# Mutating an antibody Fv against a Nocardioides DUF1579 protein

Our target is a DUF1579 domain-containing protein from Nocardioides.

Target sequence: MVDLTALPPGLYRGTVSGEESGDCQCRIEVRRLTEHALSLDYEAVGLDGLQHVEHTIVTSSALHVTAGEFPDVVTFRMSATGQYVADGAPFPMEIHAGWDGGSLTWAWHWAVPGEDLREKSRATTRPVR

Starting Fv, numbered sequentially along each chain: VH: QVQLQESGPGLVKPSETLSLTCTVSGFSVSKNEKHWVRQAPGKGLEWLGVISETEKTTYNTPFTSRLTISVDTSKNQFSLKLSSVTAADTAVYYCARSKFLPIVHWGQGTLVTVSS VL: EIVLTQSPDFQSVTPKEKVTITCRASQSISYLLHWYQQKPDQSPKLLIKHASILASGIPSRFSGSGSGTDFTLTINSLEAEDAATYYCQQYSEYPYTFGQGTKLEIK

Folding the sequences together gives this model.
């Protein structure tokens, strides 16, 4: 299971695949908030400008996410199989995150009501000095 | 600069098949959910059906035996066929697409009249 | 199938008034409801998403509230350009359904 609280603070840059108008540039700013928590500020920018913004508080067991698509904070909890699963959301959502010491991956899985979960986007980023 | 534009015959005879095409630009037709919605003159909006990005279709109950929605990725288009039409099928037909659940982009609509 | 019932069907309103439109769902749909505005001879336009979130470019005089079965669209200070028909739409399950519409006219 990934421990995102070990992410080095700083700017991460890369690409996001799966966006509706093609691939986007991705920026993720990681900041240490406390000994046990960090913030992850995510932007996806395409040819027509800013496509998506989300702000996440990361703890050892949970992600607390706000984005323009949600009326309130959505909490994602680590599952036994290693993905973060939305708690109490009215439709299925997961975040699949990975850190291998050099690359941060961040993938949204969700479904419209009545359909199976599918990967909808995947960001692959690396730290920038 | 996402655009959707309906095209097809404005007049269809009873018992025939109504056939419409939606040409899209500014996004790939293979992405997101693509919808057809209609509005009879002076009436409200009626959702007809959807085709998903995996090409799974779901149709509103009254239309399950008459409606086909399909995608042509080579032309960046999706289509509606409604068989065995009657005067009750006279309406403005809209193509539309969802972005992160809400339907955000609508075509201008095309009036289809079913008449002898 | 989820039935959405709007109230009122019609309302004649004076500019600057506060206008309230309701939408009632036949079963609980959480916050899974959108509001659309349709002006004469135009396509529908997304106004409120997820019951309460203003769509991009929509004036702040519009607001939405509710969850479960009872939802409200509010226009806090009506402008003449707000004369239109308003529809709620649920996306809790297929088939998606719309309310019957609420037409606002200027006195």
């Amino acid at each position: 299971m990934v421990d995102l609280t070990a992410l080095p603070p700083g700017l991460y840059r890369g690409t996001v695949s799966g966006e509706e108008s093609g691939d986007c540039q991705c920026r993720i700013e990681v900041r240490r908030l406390t000994e046990h928590a960090l913030s992850l500020d995510y932007e996806a920018v395409g040819l027509d400008g800013l496509q998506h913004v989300e702000h996440t508080i990361v703890t050892s067991s949970a992600l607390h996410v706000t984005a323009g698509e949600f009326p309130d904070v959505v909490t994602f909890r680590m599952s036994a199989t290693g993905q973060y699963v939305a708690d109490g959301a009215p439709f299925p959502m997961e975040i699949h995150a990975g850190w291998d010491g050099g690359s941060l991956t961040w993938a949204w899985h969700w479904a419209v009501p009545g359909e199976d979960l599918r990967e909808k986007s995947r960001a692959t980023t690396r730290p920038v000095r | 600069q996402v655009q959707l534009q309906e095209s097809g015959p404005g007049l269809v005879k009873p018992s025939e098949t109504l056939s419409l095409t939606c040409t899209v630009s500014g996004f790939s037709v293979s992405k997101n959910e693509k919808h057809w919605v209609r509005q009879a003159p002076g009436k409200g909006l009626e959702w007809l059906g959807v085709i998903s990005e995996t090409e799974k279709t779901t149709y509103n109950t009254p239309f399950t035996s008459r409606l086909t929605i399909s995608v042509d990725t080579s032309k960046n288009q999706f289509s509606l066929k409604l068989s065995s039409v009657t005067a009750a099928d006279t309406a403005v037909y809209y193509c539309a697409r969802s972005k992160f659940l809400p339907i955000v982009h609508w075509g201008q609509g095309t009036l289809v009249t079913v008449s002898s | 199938e989820i039935v959405l019932t709007q109230s009122p069907d019609f309302q004649s309103v004076t500019p600057k008034e506060k206008v309230t439109i309701t939408c009632r769902a036949s079963q609980s749909i959480s916050y899974l409801l959108h509001w659309y505005q349709q002006k004469p001879d135009q396509s529908p336009k997304l106004l409120i998403k997820h019951a309460s979130i203003l769509a991009s470019g929509i004036p702040s005089r519009f607001s939405g509230s509710g969850s479960g079965t009872d939802f409200t669209l509010t226009i806090n200070s009506l402008e003449a350009e707000d004369a239109a028909t308003y529809y709620c739409q649920q996306y809790s399950e297929y088939p998606y359904t719309f309310g019957q519409g609420t037409k606002l006219e200027i006195k």

Every structure and every effect on binding here comes from a model's predictions, and none has been measured.

## 1. Heavy-chain R to F at position 97

We begin in CDR-H3, with R to F at position 97, where heavy-chain R97 lies against target E20 and forms a salt bridge. Computed binding stays about level. The phenylalanine finds no lasting contact, so the bridge seems dispensable, perhaps because heavy-chain K99 also pairs with E20. The parent sequence, our best so far, remains the starting Fv.

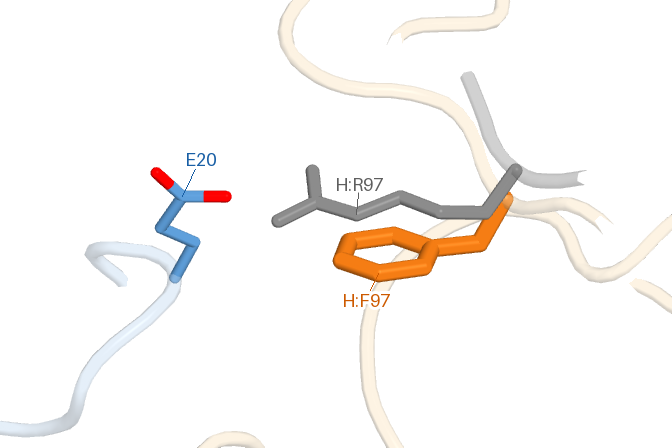
Heavy-chain R to F at position 97 beside target E20, with the old side chain gray, the new one orange and the target blue. In every panel, a dashed line is a polar contact in that particular model; only those that persist from model to model count as bonds in the text.

## 2. Heavy-chain F to W at position 100

In the same loop, heavy-chain F100 rests on target E69 and W110, and this candidate enlarges it to tryptophan. It is predicted to bind about as well, and we keep the parent sequence. The bigger ring holds those contacts and reaches target W108, while heavy-chain L101 loses target V112. Gain and loss may cancel.

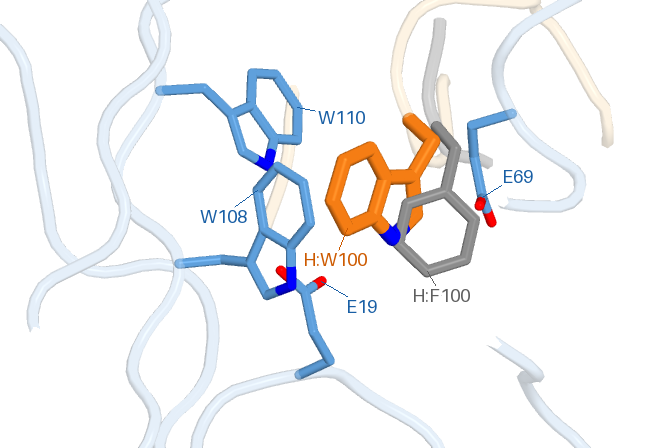
Heavy-chain F to W at position 100, with target E19, E69, W108 and W110.

## 3. Heavy-chain F to V at position 100

What if that ring against target E69 and W110 shrinks to valine? By the model, the candidate is about as likely to bind, so the mutation is set aside. Valine retains only W110, and elsewhere heavy-chain T54 gains a hydrogen bond to target E115. An aromatic ring appears optional here.

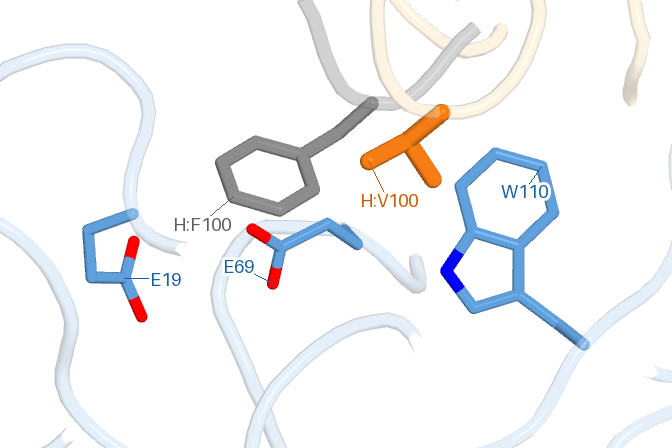
Heavy-chain F to V at position 100, with target E19, E69 and W110.

## 4. Heavy-chain F to P at position 100

Now proline takes the place of heavy-chain F100, next to target E69 and W110. Computed binding goes down, and the parent sequence stands. Proline touches target W110 and V112, but look at CDR-H2: heavy-chain E53 loses its salt bridge to target K120 and sits against the like-charged target E19. Proline restricts the backbone, so a plausible reading is that an altered loop shifts the pose and spoils charge pairing elsewhere.

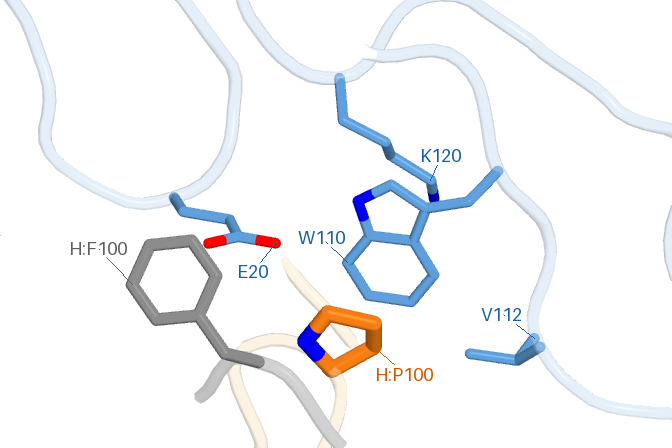
Heavy-chain F to P at position 100, with the old binder overlaid on the new pose and target E20, W110, V112 and K120 drawn.

## 5. Heavy-chain E to Y at position 53

Let's turn to heavy-chain E53 itself, which forms salt bridges with target R118 and K120, and make it tyrosine. The prediction hardly moves, and glutamate stays. Tyrosine lies against target E19, R118 and K120 and hydrogen-bonds to K120. Heavy-chain K31 and N32 also gain hydrogen bonds, to target S21 and E20 respectively. Together these may repay the lost charge pairing.

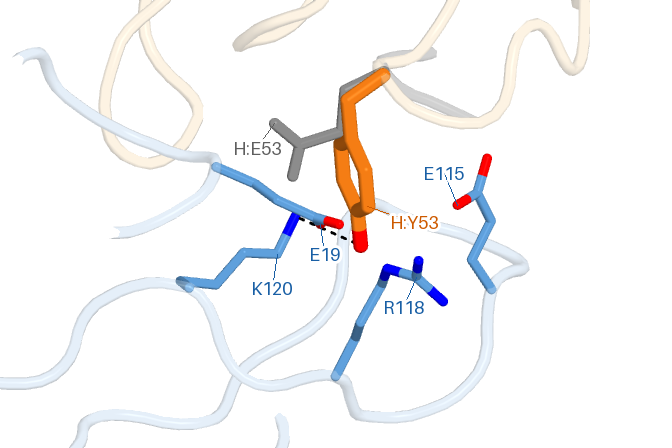
Heavy-chain E to Y at position 53, with target E19, E115, R118 and K120.

## 6. Light-chain S to L at position 92

Over in CDR-L3, light-chain S92 only grazes target P113, and the mutation makes it leucine. This candidate is a better predicted binder and becomes the parent sequence. Leucine brushes target P90 and P113, and heavy-chain T54 gains a hydrogen bond to target E115. A nonpolar side chain may suit those proline rings. Still, the contact is faint, and the same hydrogen bond appeared in candidate 3 without a gain, so the explanation is tentative.

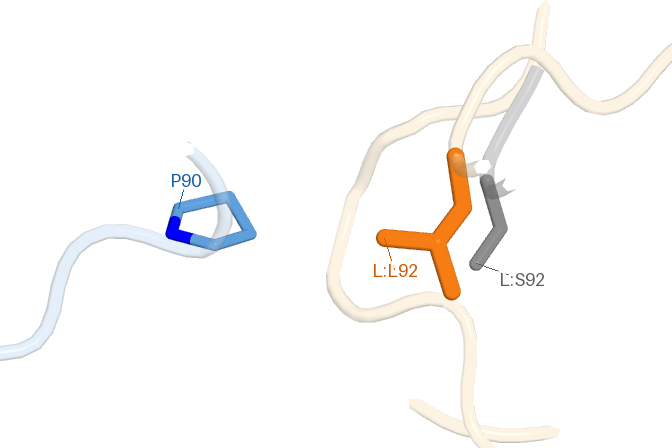
Light-chain S to L at position 92, with target P90.

## 7. Heavy-chain P to T at position 102

Back in CDR-H3, we have P to T at position 102, where the heavy-chain proline makes no consistent contact with the target. Computed binding goes up, and we carry threonine forward alongside light-chain L92. Threonine makes no consistent contact either, so contacts do not explain the result. Releasing proline's backbone constraint might let the loop settle more comfortably.

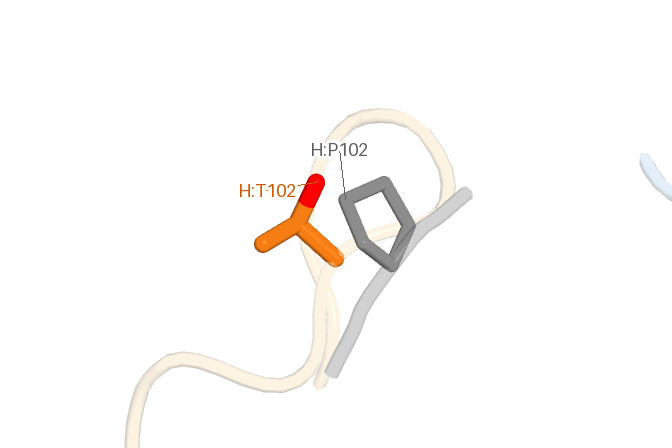
Heavy-chain P to T at position 102, with no target residue near enough to draw.

## 8. Heavy-chain F to A at position 100

In this parent sequence, heavy-chain F100 nestles among target E69, F70, F91 and W110. Suppose we trim it to alanine. The candidate is a comparable predicted binder, and phenylalanine remains. Alanine merely skims E69 and W110, which suggests that even a well-surrounded ring can add little to the prediction.

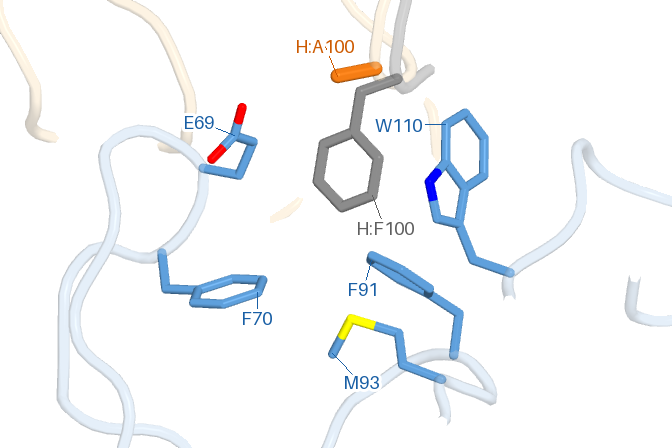
Heavy-chain F to A at position 100, with target E69, F70, F91, M93 and W110.

## 9. Heavy-chain K to Q at position 99

Next door, heavy-chain K99 forms a salt bridge with target E20, and glutamine removes its charge. Computed binding is essentially unchanged, so we keep lysine. Glutamine scarcely reaches E20, while light-chain I53 picks up target F70. This mirrors candidate 1: either positive residue may be enough while the other is present.

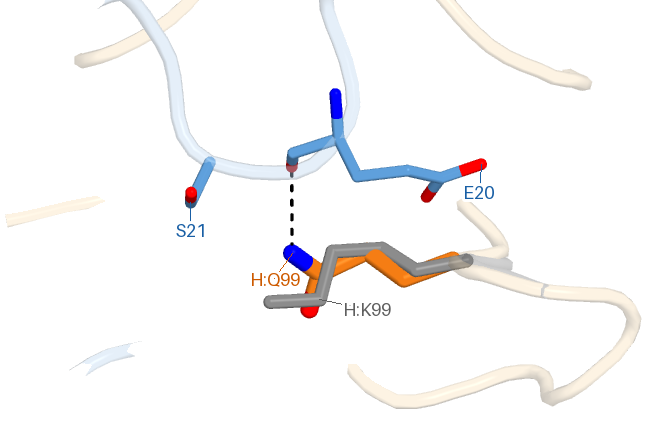
Heavy-chain K to Q at position 99, with target E20 and S21.

## 10. Heavy-chain F to D at position 27

In CDR-H1, heavy-chain F27 just brushes target E20, and here it becomes aspartate. The model finds binding about equally likely, and the parent sequence holds. Aspartate has no persistent target contact, and light-chain I53 again gains target F70. Position 27 is probably too peripheral for the added negative charge to matter.

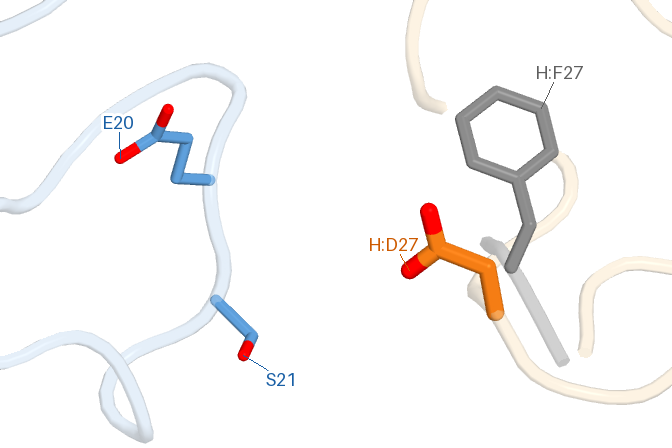
Heavy-chain F to D at position 27, with target E20 and S21.

## 11. Heavy-chain E to Y at position 53

E to Y at position 53 returns in the current parent sequence, where heavy-chain E53 still pairs with target R118 and K120. Predicted binding is again much the same, and the mutation is not adopted. Tyrosine repeats its contacts with target E19, R118 and K120, including the hydrogen bond. Heavy-chain K31 now bonds to the target backbone at G18 and S21, and heavy-chain N32 at E19. Packing and hydrogen bonds again seem to substitute for salt bridges.

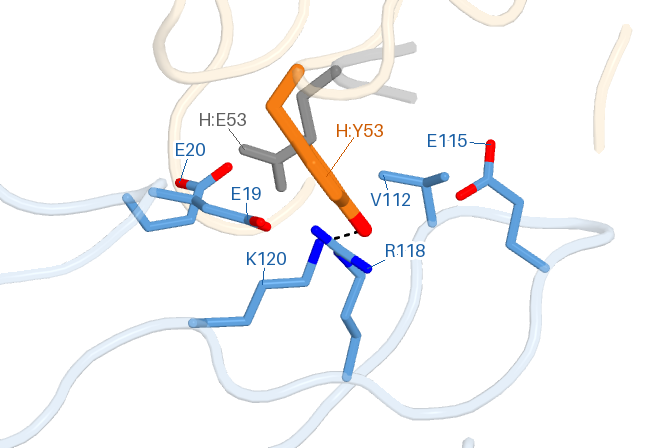
Heavy-chain E to Y at position 53, with target E19, E20, V112, E115, R118 and K120.

## 12. Heavy-chain F to S at position 100

Consider a small polar residue, serine, in place of heavy-chain F100 amid target E69, F70, F91 and W110. Computed binding holds steady, and so does the parent sequence. Serine makes only glancing contact with E69 and W110. Since tryptophan, valine, alanine and serine are all tolerated, proline's penalty more likely reflects backbone geometry than the missing ring.

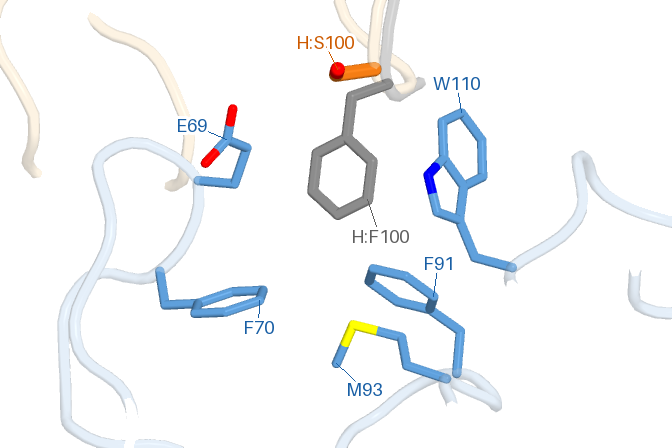
Heavy-chain F to S at position 100, with target E69, F70, F91, M93 and W110.

## 13. Heavy-chain K to R at position 56

Heavy-chain K56, in CDR-H2, hydrogen-bonds to the backbone of target G114 and leans on target E115. With arginine there, the candidate is predicted to bind similarly, and lysine is retained. Arginine makes the same contacts, while heavy-chain F27 gains target S21. Either long, positive side chain seems able to do this job.

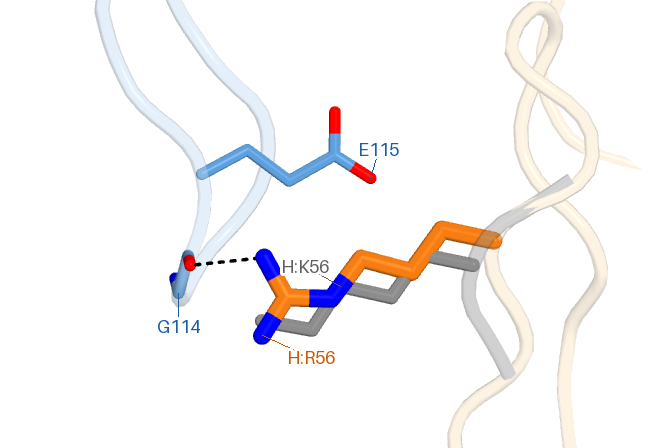
Heavy-chain K to R at position 56, with target G114 and E115.

## 14. Light-chain Y to S at position 91

In CDR-L3, we take Y to S at position 91, where the light-chain tyrosine has no stable target contact. By the model, this candidate is more likely to bind, and it becomes the parent sequence. Serine lightly touches target P113. In CDR-L2, light-chain I53 gains target E69 and F70, while light-chain H50 stops resting against E69. Removing a bulky ring may let the light chain sit differently, though the F70 contact also appeared in candidates 9 and 10 without benefit.

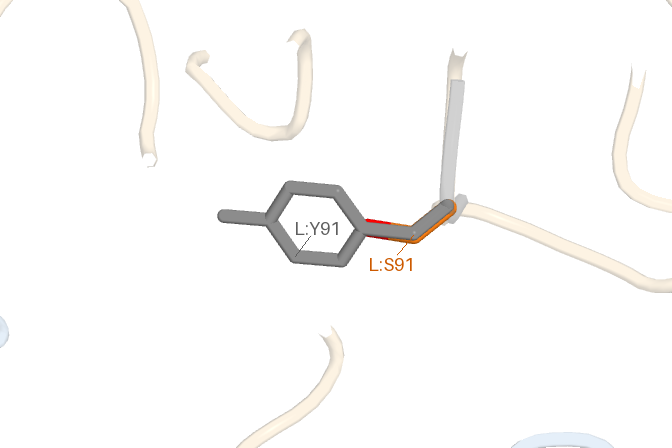
Light-chain Y to S at position 91, with no target residue near enough to draw.

## 15. Light-chain A to E at position 55

Light-chain A55, in CDR-L2, has no regular partner on the target, and this mutation makes it glutamate. We see no real change in computed binding, and alanine stays. Glutamate finds no partner either, so its charge presumably lies too far away to count.

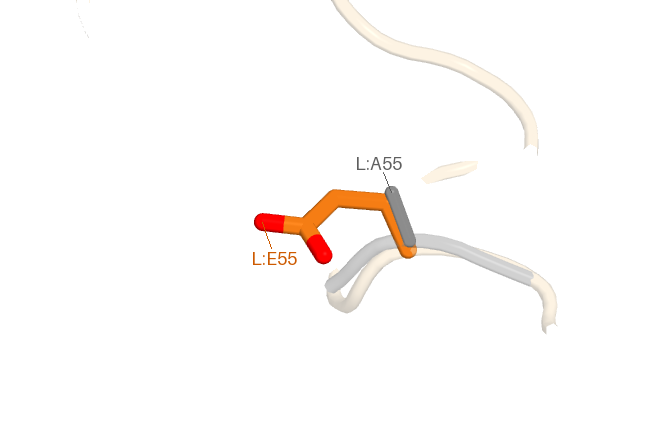
Light-chain A to E at position 55, with no target residue near enough to draw.

## 16. Heavy-chain T to G at position 54

Heavy-chain T54, in CDR-H2, hydrogen-bonds to target E115 and lies against target R118. Glycine removes its side chain altogether. The candidate is about as good a predicted binder, and the parent sequence is kept. Glycine hardly meets R118, and heavy-chain R97 loses its close packing with target E20. The hydrogen bond appears dispensable, perhaps because neighbouring residues also engage E115.

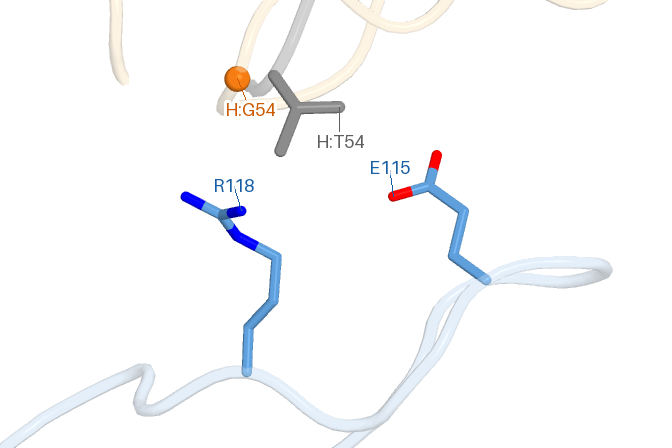
Heavy-chain T to G at position 54, with target E115 and R118.

## What this target wants from a binder

The best design is candidate 14, which is predicted to bind far better than the start and has a confidently modelled interface. It carries light-chain S to L at position 92, heavy-chain P to T at position 102 and light-chain Y to S at position 91.

Its sequence: VH: QVQLQESGPGLVKPSETLSLTCTVSGFSVSKNEKHWVRQAPGKGLEWLGVISETEKTTYNTPFTSRLTISVDTSKNQFSLKLSSVTAADTAVYYCARSKFLTIVHWGQGTLVTVSS VL: EIVLTQSPDFQSVTPKEKVTITCRASQSISYLLHWYQQKPDQSPKLLIKHASILASGIPSRFSGSGSGTDFTLTINSLEAEDAATYYCQQSLEYPYTFGQGTKLEIK

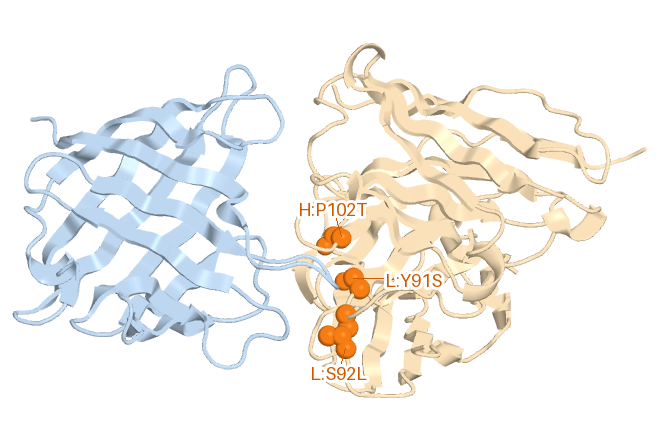
The whole final complex, with the target pale blue, the binder pale orange and the side chains that differ from the start as orange spheres.

So what do the predictions favor? First, coverage of the target's aromatic and proline-rich surface. Heavy-chain F100 and L101 meet target F91 and W110, while light-chain Y31, L32, I53 and Y94 together cover target F70, P71, P90, F91 and P113. These are nonpolar or aromatic side chains, but only position 100 is varied, and it accepts large, small and polar residues.

Second, the favored design matches the surrounding charges. Heavy-chain R97 and K99 pair with target E20, heavy-chain E53 with target R118 and K120, and heavy-chain S52, T54 and K56 engage target G114 or E115. The single replacements tried here are tolerated, though no candidate removes both positive partners of E20.

Third, the predicted gains come from positions with little direct contact: a small serine at light-chain 91, a nonpolar leucine at light-chain 92 and threonine at heavy-chain 102. The predictions favor keeping those and avoiding proline at heavy-chain 100 and 102, possibly because the loops need freedom to fit this surface.